# Changing an antibody Fv against a Eubacteriales regulatory protein

The target was a regulatory protein from Eubacteriales: MSNDRKNKFVSIGYGNVVNSDRVLAVLSVSGHAAQRRLKIAEEQGKLIDGTCGRKTRAIIVLDQDGCVLTTGLNAQTLTDRLNGENTDDE

The starting heavy (HC) and light (LC) chains, each numbered sequentially, were: VH: EVQLQQSGGELAKPGASVKMSCKSSGYKYDFAVIHWAKQAAGAGLEWIGYITTNGVVMAYNAAFKGKATLAADKSSSTAYMAAAALTSEDSAVYYCARVEGIYITYWGQGTTLTVSS VL: DVLMTQAPLTLPVSLGDQASISCRSSQALLHEIFGNLLEWYLQKPGQSPALLIYKASNRASGVPDRFSGSGSGTDFTLKISRVEAEDLGVYYCFQSVHNPPTFGGGTKLEIK

The two are predicted to dock like this:
Amino acid sequence: MSNDRKNKFVSIGYGNVVNSDRVLAVLSVSGHAAQRRLKIAEEQGKLIDGTCGRKTRAIIVLDQDGCVLTTGLNAQTLTDRLNGENTDDE
Amino acid sequence: EVQLQQSGGELAKPGASVKMSCKSSGYKYDFAVIHWAKQAAGAGLEWIGYITTNGVVMAYNAAFKGKATLAADKSSSTAYMAAAALTSEDSAVYYCARVEGIYITYWGQGTTLTVSS
Amino acid sequence: DVLMTQAPLTLPVSLGDQASISCRSSQALLHEIFGNLLEWYLQKPGQSPALLIYKASNRASGVPDRFSGSGSGTDFTLKISRVEAEDLGVYYCFQSVHNPPTFGGGTKLEIK
């Protein structure tokens, strides 16, 4: 059996989902790289809010056109969902 | 200027499904967030959900999960909303709307759905 | 869900009057990145909604300066300094800070 059974859409909280095959990176919001990407994405109209009024804890960089998605989930939780949710007991 | 052209009105029987479309034109950037809203006769507006024009990100109002399904076709600049298991409570005008920046800026003309009793 | 309460539900006016419409949200609408993310829309009879005010206080392109928005947090106001016939219709406030995004119930502006 191949890995083609992976769930492509991953919950990022509050009814928002993202196609996991299109995620380039997950960054903690506290980092300078995340802050710079947020500013650029907002200026270009490519910022999607997935926090639903909660504090932003991480951003998700998508593989096209510098699109950025905010989330209230922390970067480790998101990374685990994107990389390890299909594994046993983690 | 950005324009959203929605598909024509629908007359449906209870239990049927419909699929309506929302075609964007005149935009500067092809990436956008497309929202959908319902307005029953004599009522206010109710948010259904959104989808990005590349189909990558979406969300649903919990009240419409299982009722509405959103899709997008980037190559034709068209977003779709399907509604299933129709009842008379689904009779309404349905709007698509396009975000510019981070707020809804442009609205389609609406698609009227009438579900016979 | 965030409840958006508009008052009044119906606002009868004479042409040239000042009009004031309030919108109160059950939760604060200040977004740490986007600011006061509250919009006002006008739906004229037989038409789709059209944007009037974004981020609580900014007029959209082409909107006359007789329209002004104010407020923050949970309490927002739309004012029309001199009502004209073309201003008649239903005004909706809208929040997209909290999921699901929600509309106010609407305020119908009509002639006495």

All structures and binding outcomes were computer predictions, not laboratory measurements.

## Tyrosine in place of HC Phe31, alanine in place of HC Tyr50, aspartate in place of LC Asn99

HC Phe31 lay against target Lys46, Ile48 and Cys67. HC Tyr50 touched target Ile48 and hydrogen-bonded to Asn16, while LC Asn99 touched target Cys52 and bonded to Tyr14's backbone.

The predicted verdict was a large loss against the starting design, the first incumbent. The mutant could not be placed reliably, so no single change could be blamed.

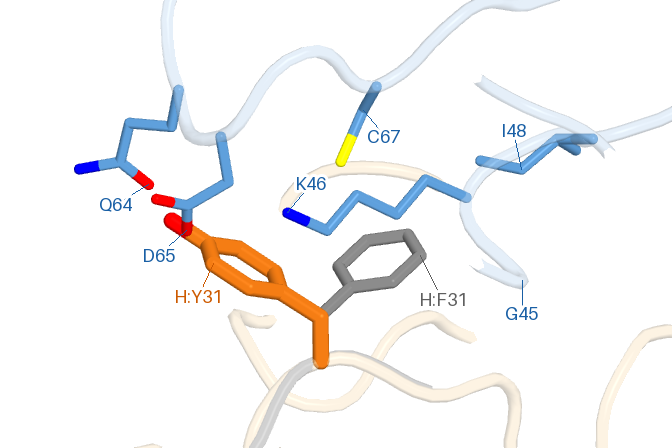
Tyrosine (orange) in place of HC Phe31 (gray), overlaid on the earlier pose beside target Lys46, Ile48 and Cys67 (blue). These views use one predicted model apiece and draw its polar contacts as dashes; the text follows the consensus of the predictions, so the two can differ.

## Glutamine in place of HC Val56, isoleucine in place of LC Asn99

HC Val56 paired backbones with target Asn19 and touched Arg22 and Leu62; LC Asn99 bonded to target Tyr14.

With these changes, the complex was predicted to form about as readily, and the incumbent stayed. Glutamine added a hydrogen bond to target Asn19 but left Leu62, and isoleucine traded the Tyr14 bond for packing. Gains and losses may have cancelled.

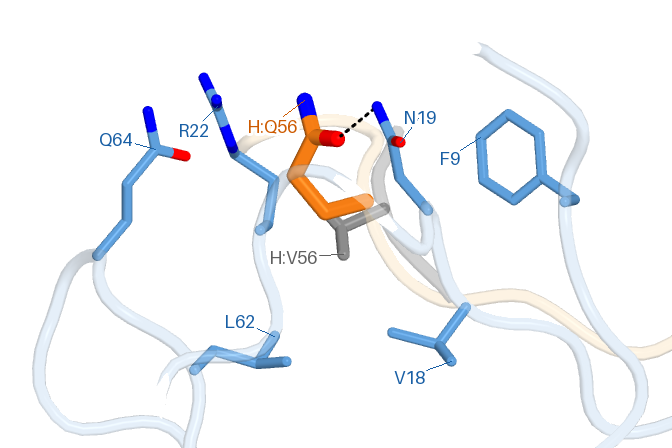
Glutamine in place of HC Val56, beside target Asn19, Arg22 and Leu62.

## Tryptophan in place of LC Phe34, tyrosine in place of LC His98

LC Phe34 rested on target Glu42, Leu47 and Asp49; LC His98 grazed target Cys52 and Gly53.

With both included, the mutant was expected to outbind the incumbent, and replaced it. Tryptophan kept the packing while its ring NH bonded to target Glu42, and tyrosine settled against target Gly53. Either could have helped.

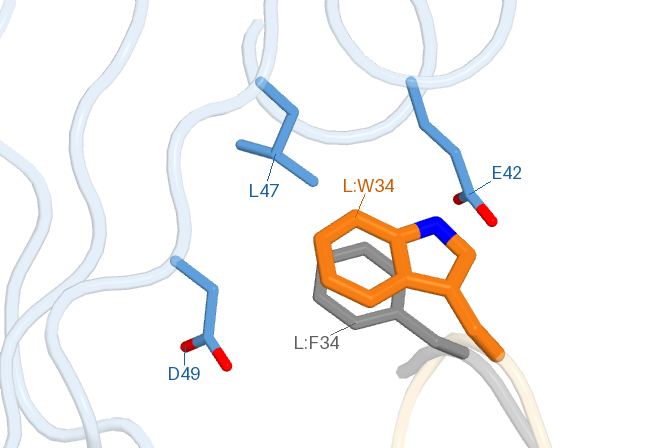
Tryptophan in place of LC Phe34, beside target Glu42, Leu47 and Asp49.

## Isoleucine in place of HC Val56, glutamine in place of LC His31, phenylalanine in place of LC Trp34

HC Val56 met target Asn19, Arg22 and Leu62. LC His31 and Trp34 hydrogen-bonded to target Asp49 and Glu42, respectively.

The trio appeared to improve modelled binding and was kept. Isoleucine additionally reached target Gln64, and glutamine preserved the Asp49 bond, but phenylalanine touched only Leu47. Extra packing, including HC Phe31 on target Asp65, perhaps outweighed that sacrifice.

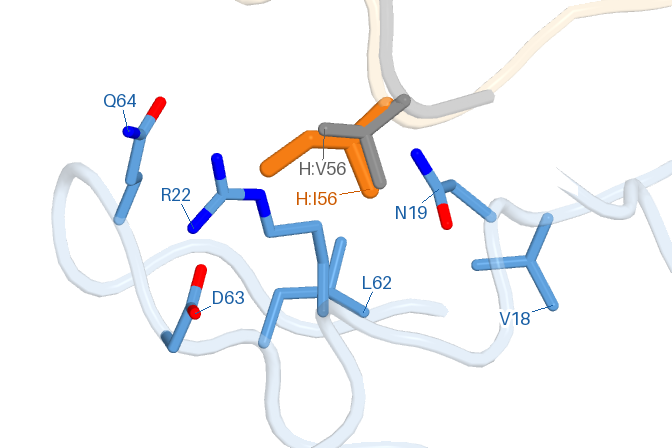
Isoleucine in place of HC Val56, beside target Arg22, Leu62 and Gln64.

## Serine in place of LC Val97

Valine shared a backbone hydrogen bond with target Gly53.

The computed verdict was a loss, so valine stayed. The bond survived, but HC Ile56 stopped packing against target Gln64, as did LC Gln31 against target Asp49. Valine's branched shape may have supported the surrounding loops.

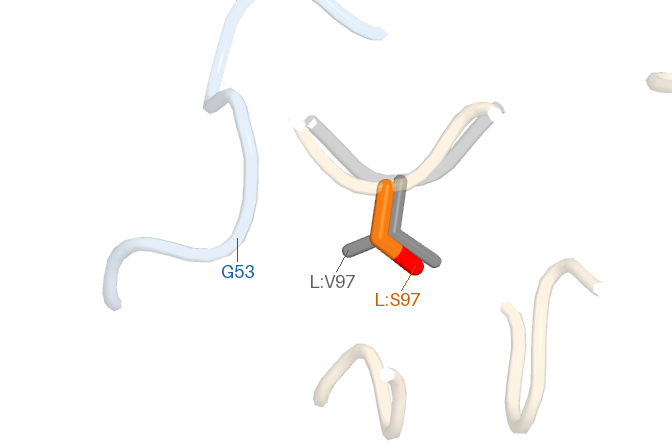
Serine in place of LC Val97, beside target Gly53.

## Tryptophan in place of LC Phe34

Phenylalanine now touched only target Leu47.

Given this change, the complex was predicted to form more readily, and the mutant became the incumbent. Tryptophan regained the bond to target Glu42 and the packing on Asp49. Tested alone, it earned the credit, probably through its broader ring and hydrogen-bond donor.

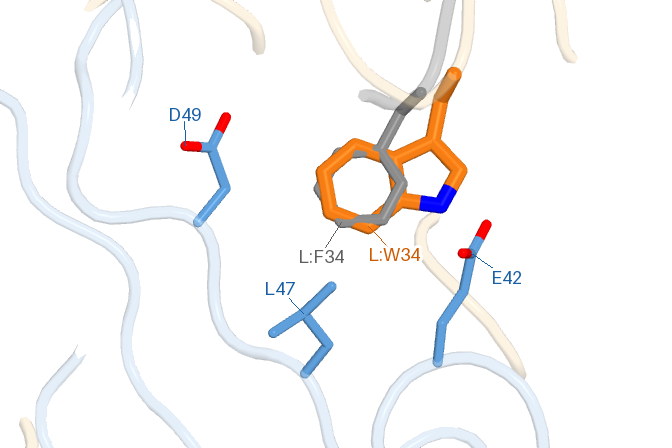
Tryptophan in place of LC Phe34, near target Glu42, Leu47 and Asp49.

## Valine in place of HC Ile56, aspartate in place of HC Glu100, histidine in place of LC Asn99

HC Ile56 touched target Arg22, Leu62 and Gln64, HC Glu100 had no lasting contact, and LC Asn99 bonded to target Tyr14.

Carrying these, the binder was expected to fall far below the incumbent. Histidine kept the bond, but valine lost target Gln64. Elsewhere, HC Phe31 and Thr52 left target Ile48 and LC Gln31 released target Asp49, suggesting a shifted interface.

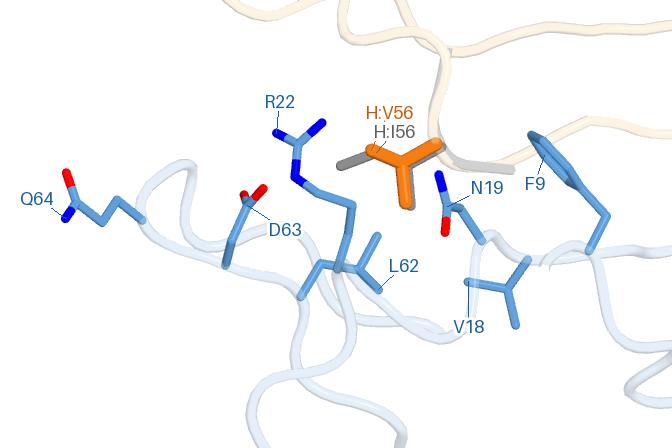
Valine in place of HC Ile56, beside target Arg22, Leu62 and Gln64.

## Tyrosine in place of HC Thr52

Threonine sat against target Ile48.

Tyrosine appeared to impair predicted binding severely and was dropped. No dependable complex emerged; the ring was plausibly too bulky for threonine's space.

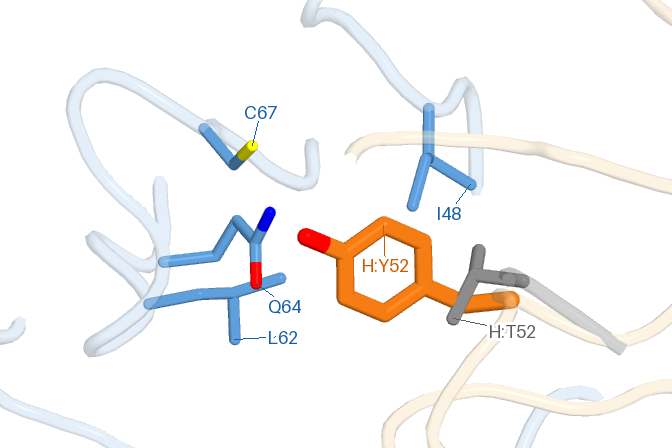
Tyrosine in place of HC Thr52, beside target Ile48, Leu62 and Cys67.

## Tryptophan in place of HC Gly55

Glycine only brushed target Phe9.

The modelled verdict was a heavy loss. Tryptophan lay against Phe9, but HC Phe31 lost target Lys46, Ile48 and Asp65. The loop may have needed glycine's smallness or backbone freedom.

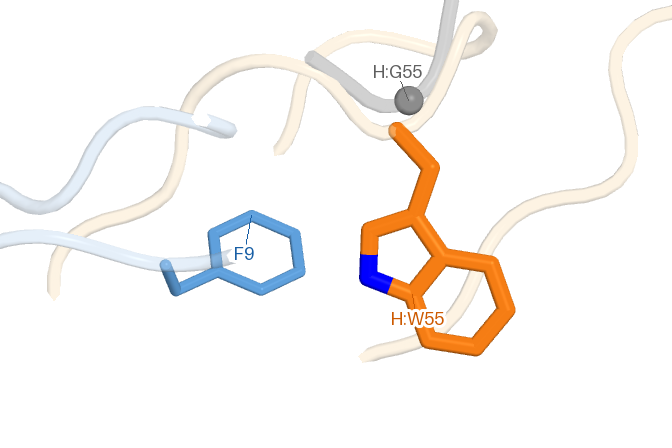
Tryptophan in place of HC Gly55, beside target Phe9.

## Tyrosine in place of HC Phe31, alanine in place of LC Tyr98, arginine in place of LC Asn99

HC Phe31 covered target Lys46, Ile48, Asp65 and Cys67. LC Tyr98 touched target Cys52 and Gly53, and LC Asn99 bonded to target Tyr14.

So changed, the binder was predicted to form its complex far less readily. On the target, tyrosine bonded to Gly45's backbone and arginine to Asn16, while alanine merely skimmed Arg54. HC Tyr50 and Thr52 left target Ile48, so the new bonds apparently could not repay lost packing.

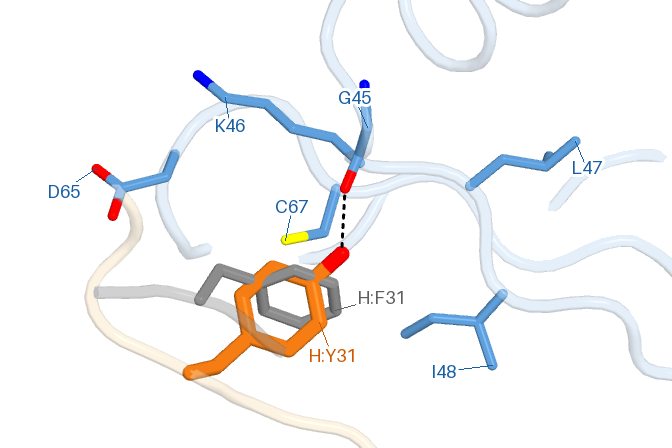
Tyrosine in place of HC Phe31, beside target Gly45, Ile48 and Cys67.

## Leucine in place of HC Phe31, lysine in place of LC Val97

HC Phe31 covered the patch around target Ile48; LC Val97 bonded to target Gly53.

With this pair present, the binder was expected to trail the incumbent badly. Its placement was uncertain, leaving no contacts to explain why.

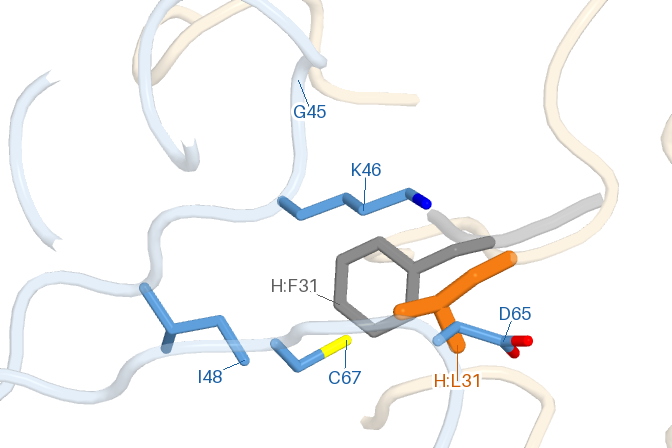
Leucine in place of HC Phe31, beside target Lys46, Ile48 and Cys67.

## Asparagine in place of HC Tyr50, leucine in place of HC Ile56

HC Tyr50 engaged target Asn16 and Ile48; HC Ile56 met target Asn19, Arg22, Leu62 and Gln64.

These changes appeared to weaken computed binding greatly, and no trustworthy arrangement emerged. Both mutants lacking HC Tyr50 ended this way, hinting at its importance, though neither isolated it.

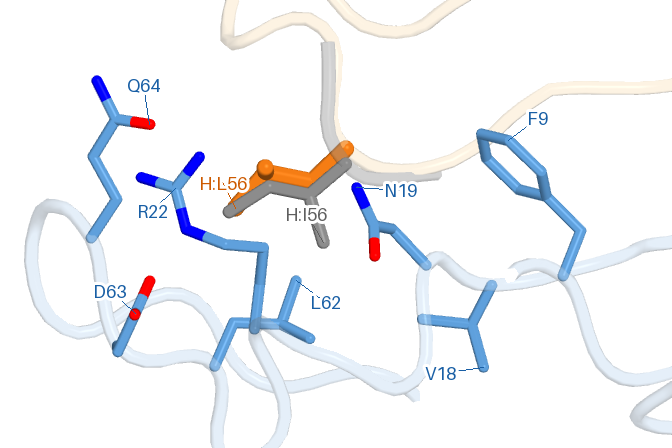
Leucine in place of HC Ile56, beside target Asn19, Arg22 and Leu62.

## Valine in place of HC Ile56, threonine in place of HC Ile104, leucine in place of LC Val97

HC Ile56 reached target Gln64, HC Ile104 lacked a stable target partner, and LC Val97 bonded to target Gly53.

The predicted verdict was a large loss. Valine lost Gln64, leucine touched Gly53 without bonding, and LC Gln31 released target Asp49. These disruptions may have added up.

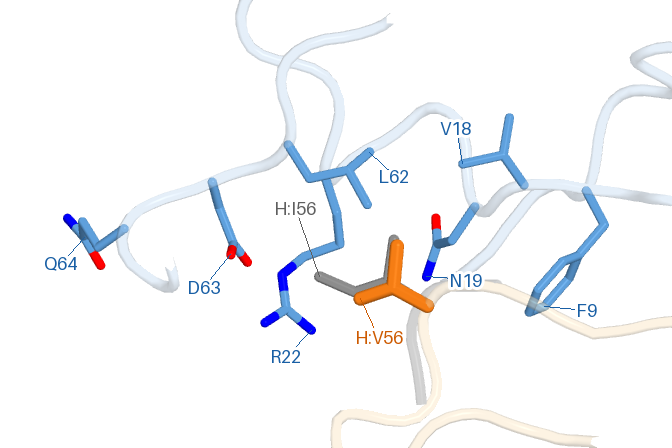
Valine in place of HC Ile56, near target Arg22, Leu62 and Gln64.

## Isoleucine in place of HC Lys28, histidine in place of HC Gly101, arginine in place of LC Pro101

HC Gly101 grazed target Gly45; the other two made no persistent contact.

With all three changed, the complex was predicted to form more readily, giving a new incumbent. Histidine leaned on target Gly45 and LC Asn99 gained a bond to target Asn16, while isoleucine and arginine remained unengaged. These gains perhaps outweighed losses elsewhere, including LC Val97's backbone bond and HC Tyr50's packing on target Ile48.

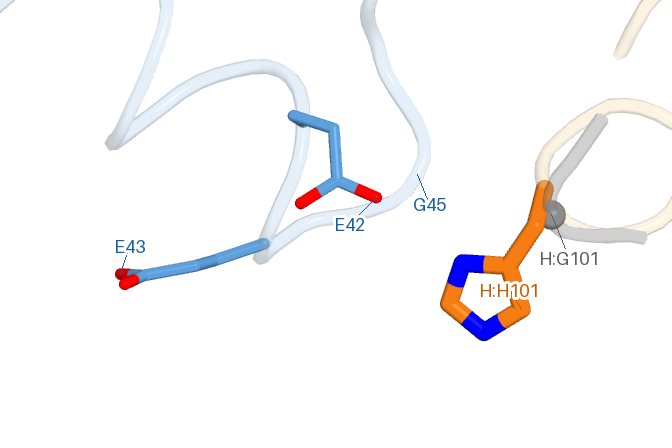
Histidine in place of HC Gly101, beside target Glu42, Glu43 and Gly45.

## Histidine in place of HC Asn54, methionine in place of HC Val57, tyrosine in place of LC Gln31

HC Asn54 and LC Gln31 hydrogen-bonded to target Asp65 and Asp49, respectively; HC Val57 touched target Ile48 and Leu69.

Bearing these changes, the binder was expected to lag far behind the incumbent. On the target, histidine traded Asp65 for Gln64, methionine traded Ile48 for Asn16, and tyrosine added a Thr51 bond. HC Lys74 lost its salt bridge to target Asp65, and LC Glu32 its bonds to target Thr56, possibly displaced by the added bulk.

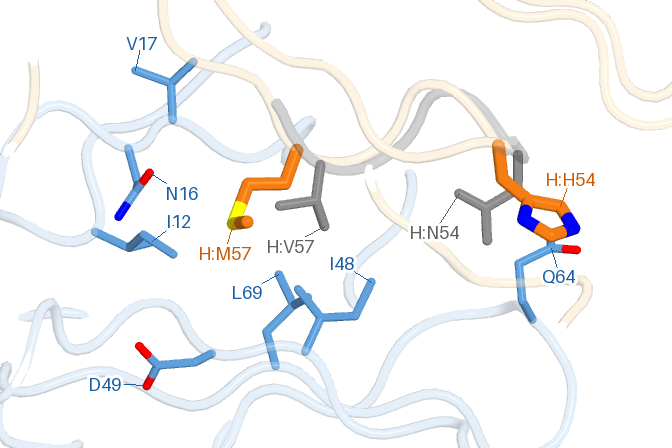
Methionine in place of HC Val57 and histidine in place of HC Asn54, beside target Asn16, Ile48, Gln64 and Leu69.

## What this target wants

The best design, predicted to bind far better than the start, carried HC Ile28, Ile56 and His101 with LC Gln31, Trp34, Tyr98 and Arg101: VH: EVQLQQSGGELAKPGASVKMSCKSSGYIYDFAVIHWAKQAAGAGLEWIGYITTNGIVMAYNAAFKGKATLAADKSSSTAYMAAAALTSEDSAVYYCARVEHIYITYWGQGTTLTVSS VL: DVLMTQAPLTLPVSLGDQASISCRSSQALLQEIWGNLLEWYLQKPGQSPALLIYKASNRASGVPDRFSGSGSGTDFTLKISRVEAEDLGVYYCFQSVYNPRTFGGGTKLEIK

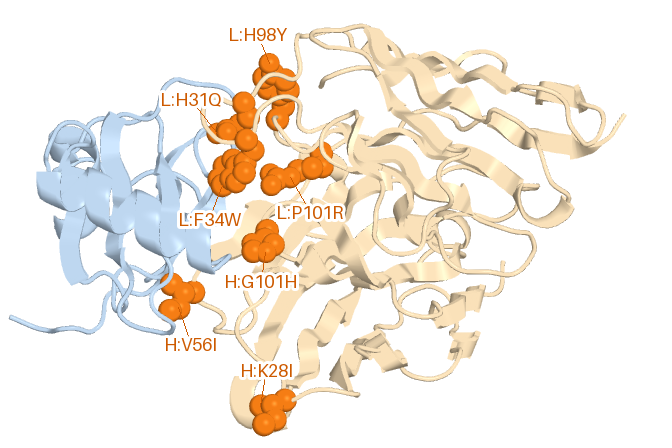
The final complex, with the target pale blue, the binder pale orange and changed side chains as orange spheres.

The predictions favored surrounding target Ile48 with aromatic HC Phe31 and compact HC Thr52 and Val57, while HC Ile56 and Met58 paired backbones with target Asn19 and Val17. They also favored tryptophan at LC 34, the only gain isolated, although its bond to target Glu42 was absent from the final complex.

Around this packing, the favored design supplied polar partners: HC Tyr50 and LC Asn99 for target Asn16, HC Asn54 and Lys74 for target Asp65, LC Gln31 for target Asp49, and LC Glu32 for target Thr56.

The predictions argued against large rings at HC 52 and 55, serine at LC 97 and, less certainly, replacing HC Phe31 or Tyr50.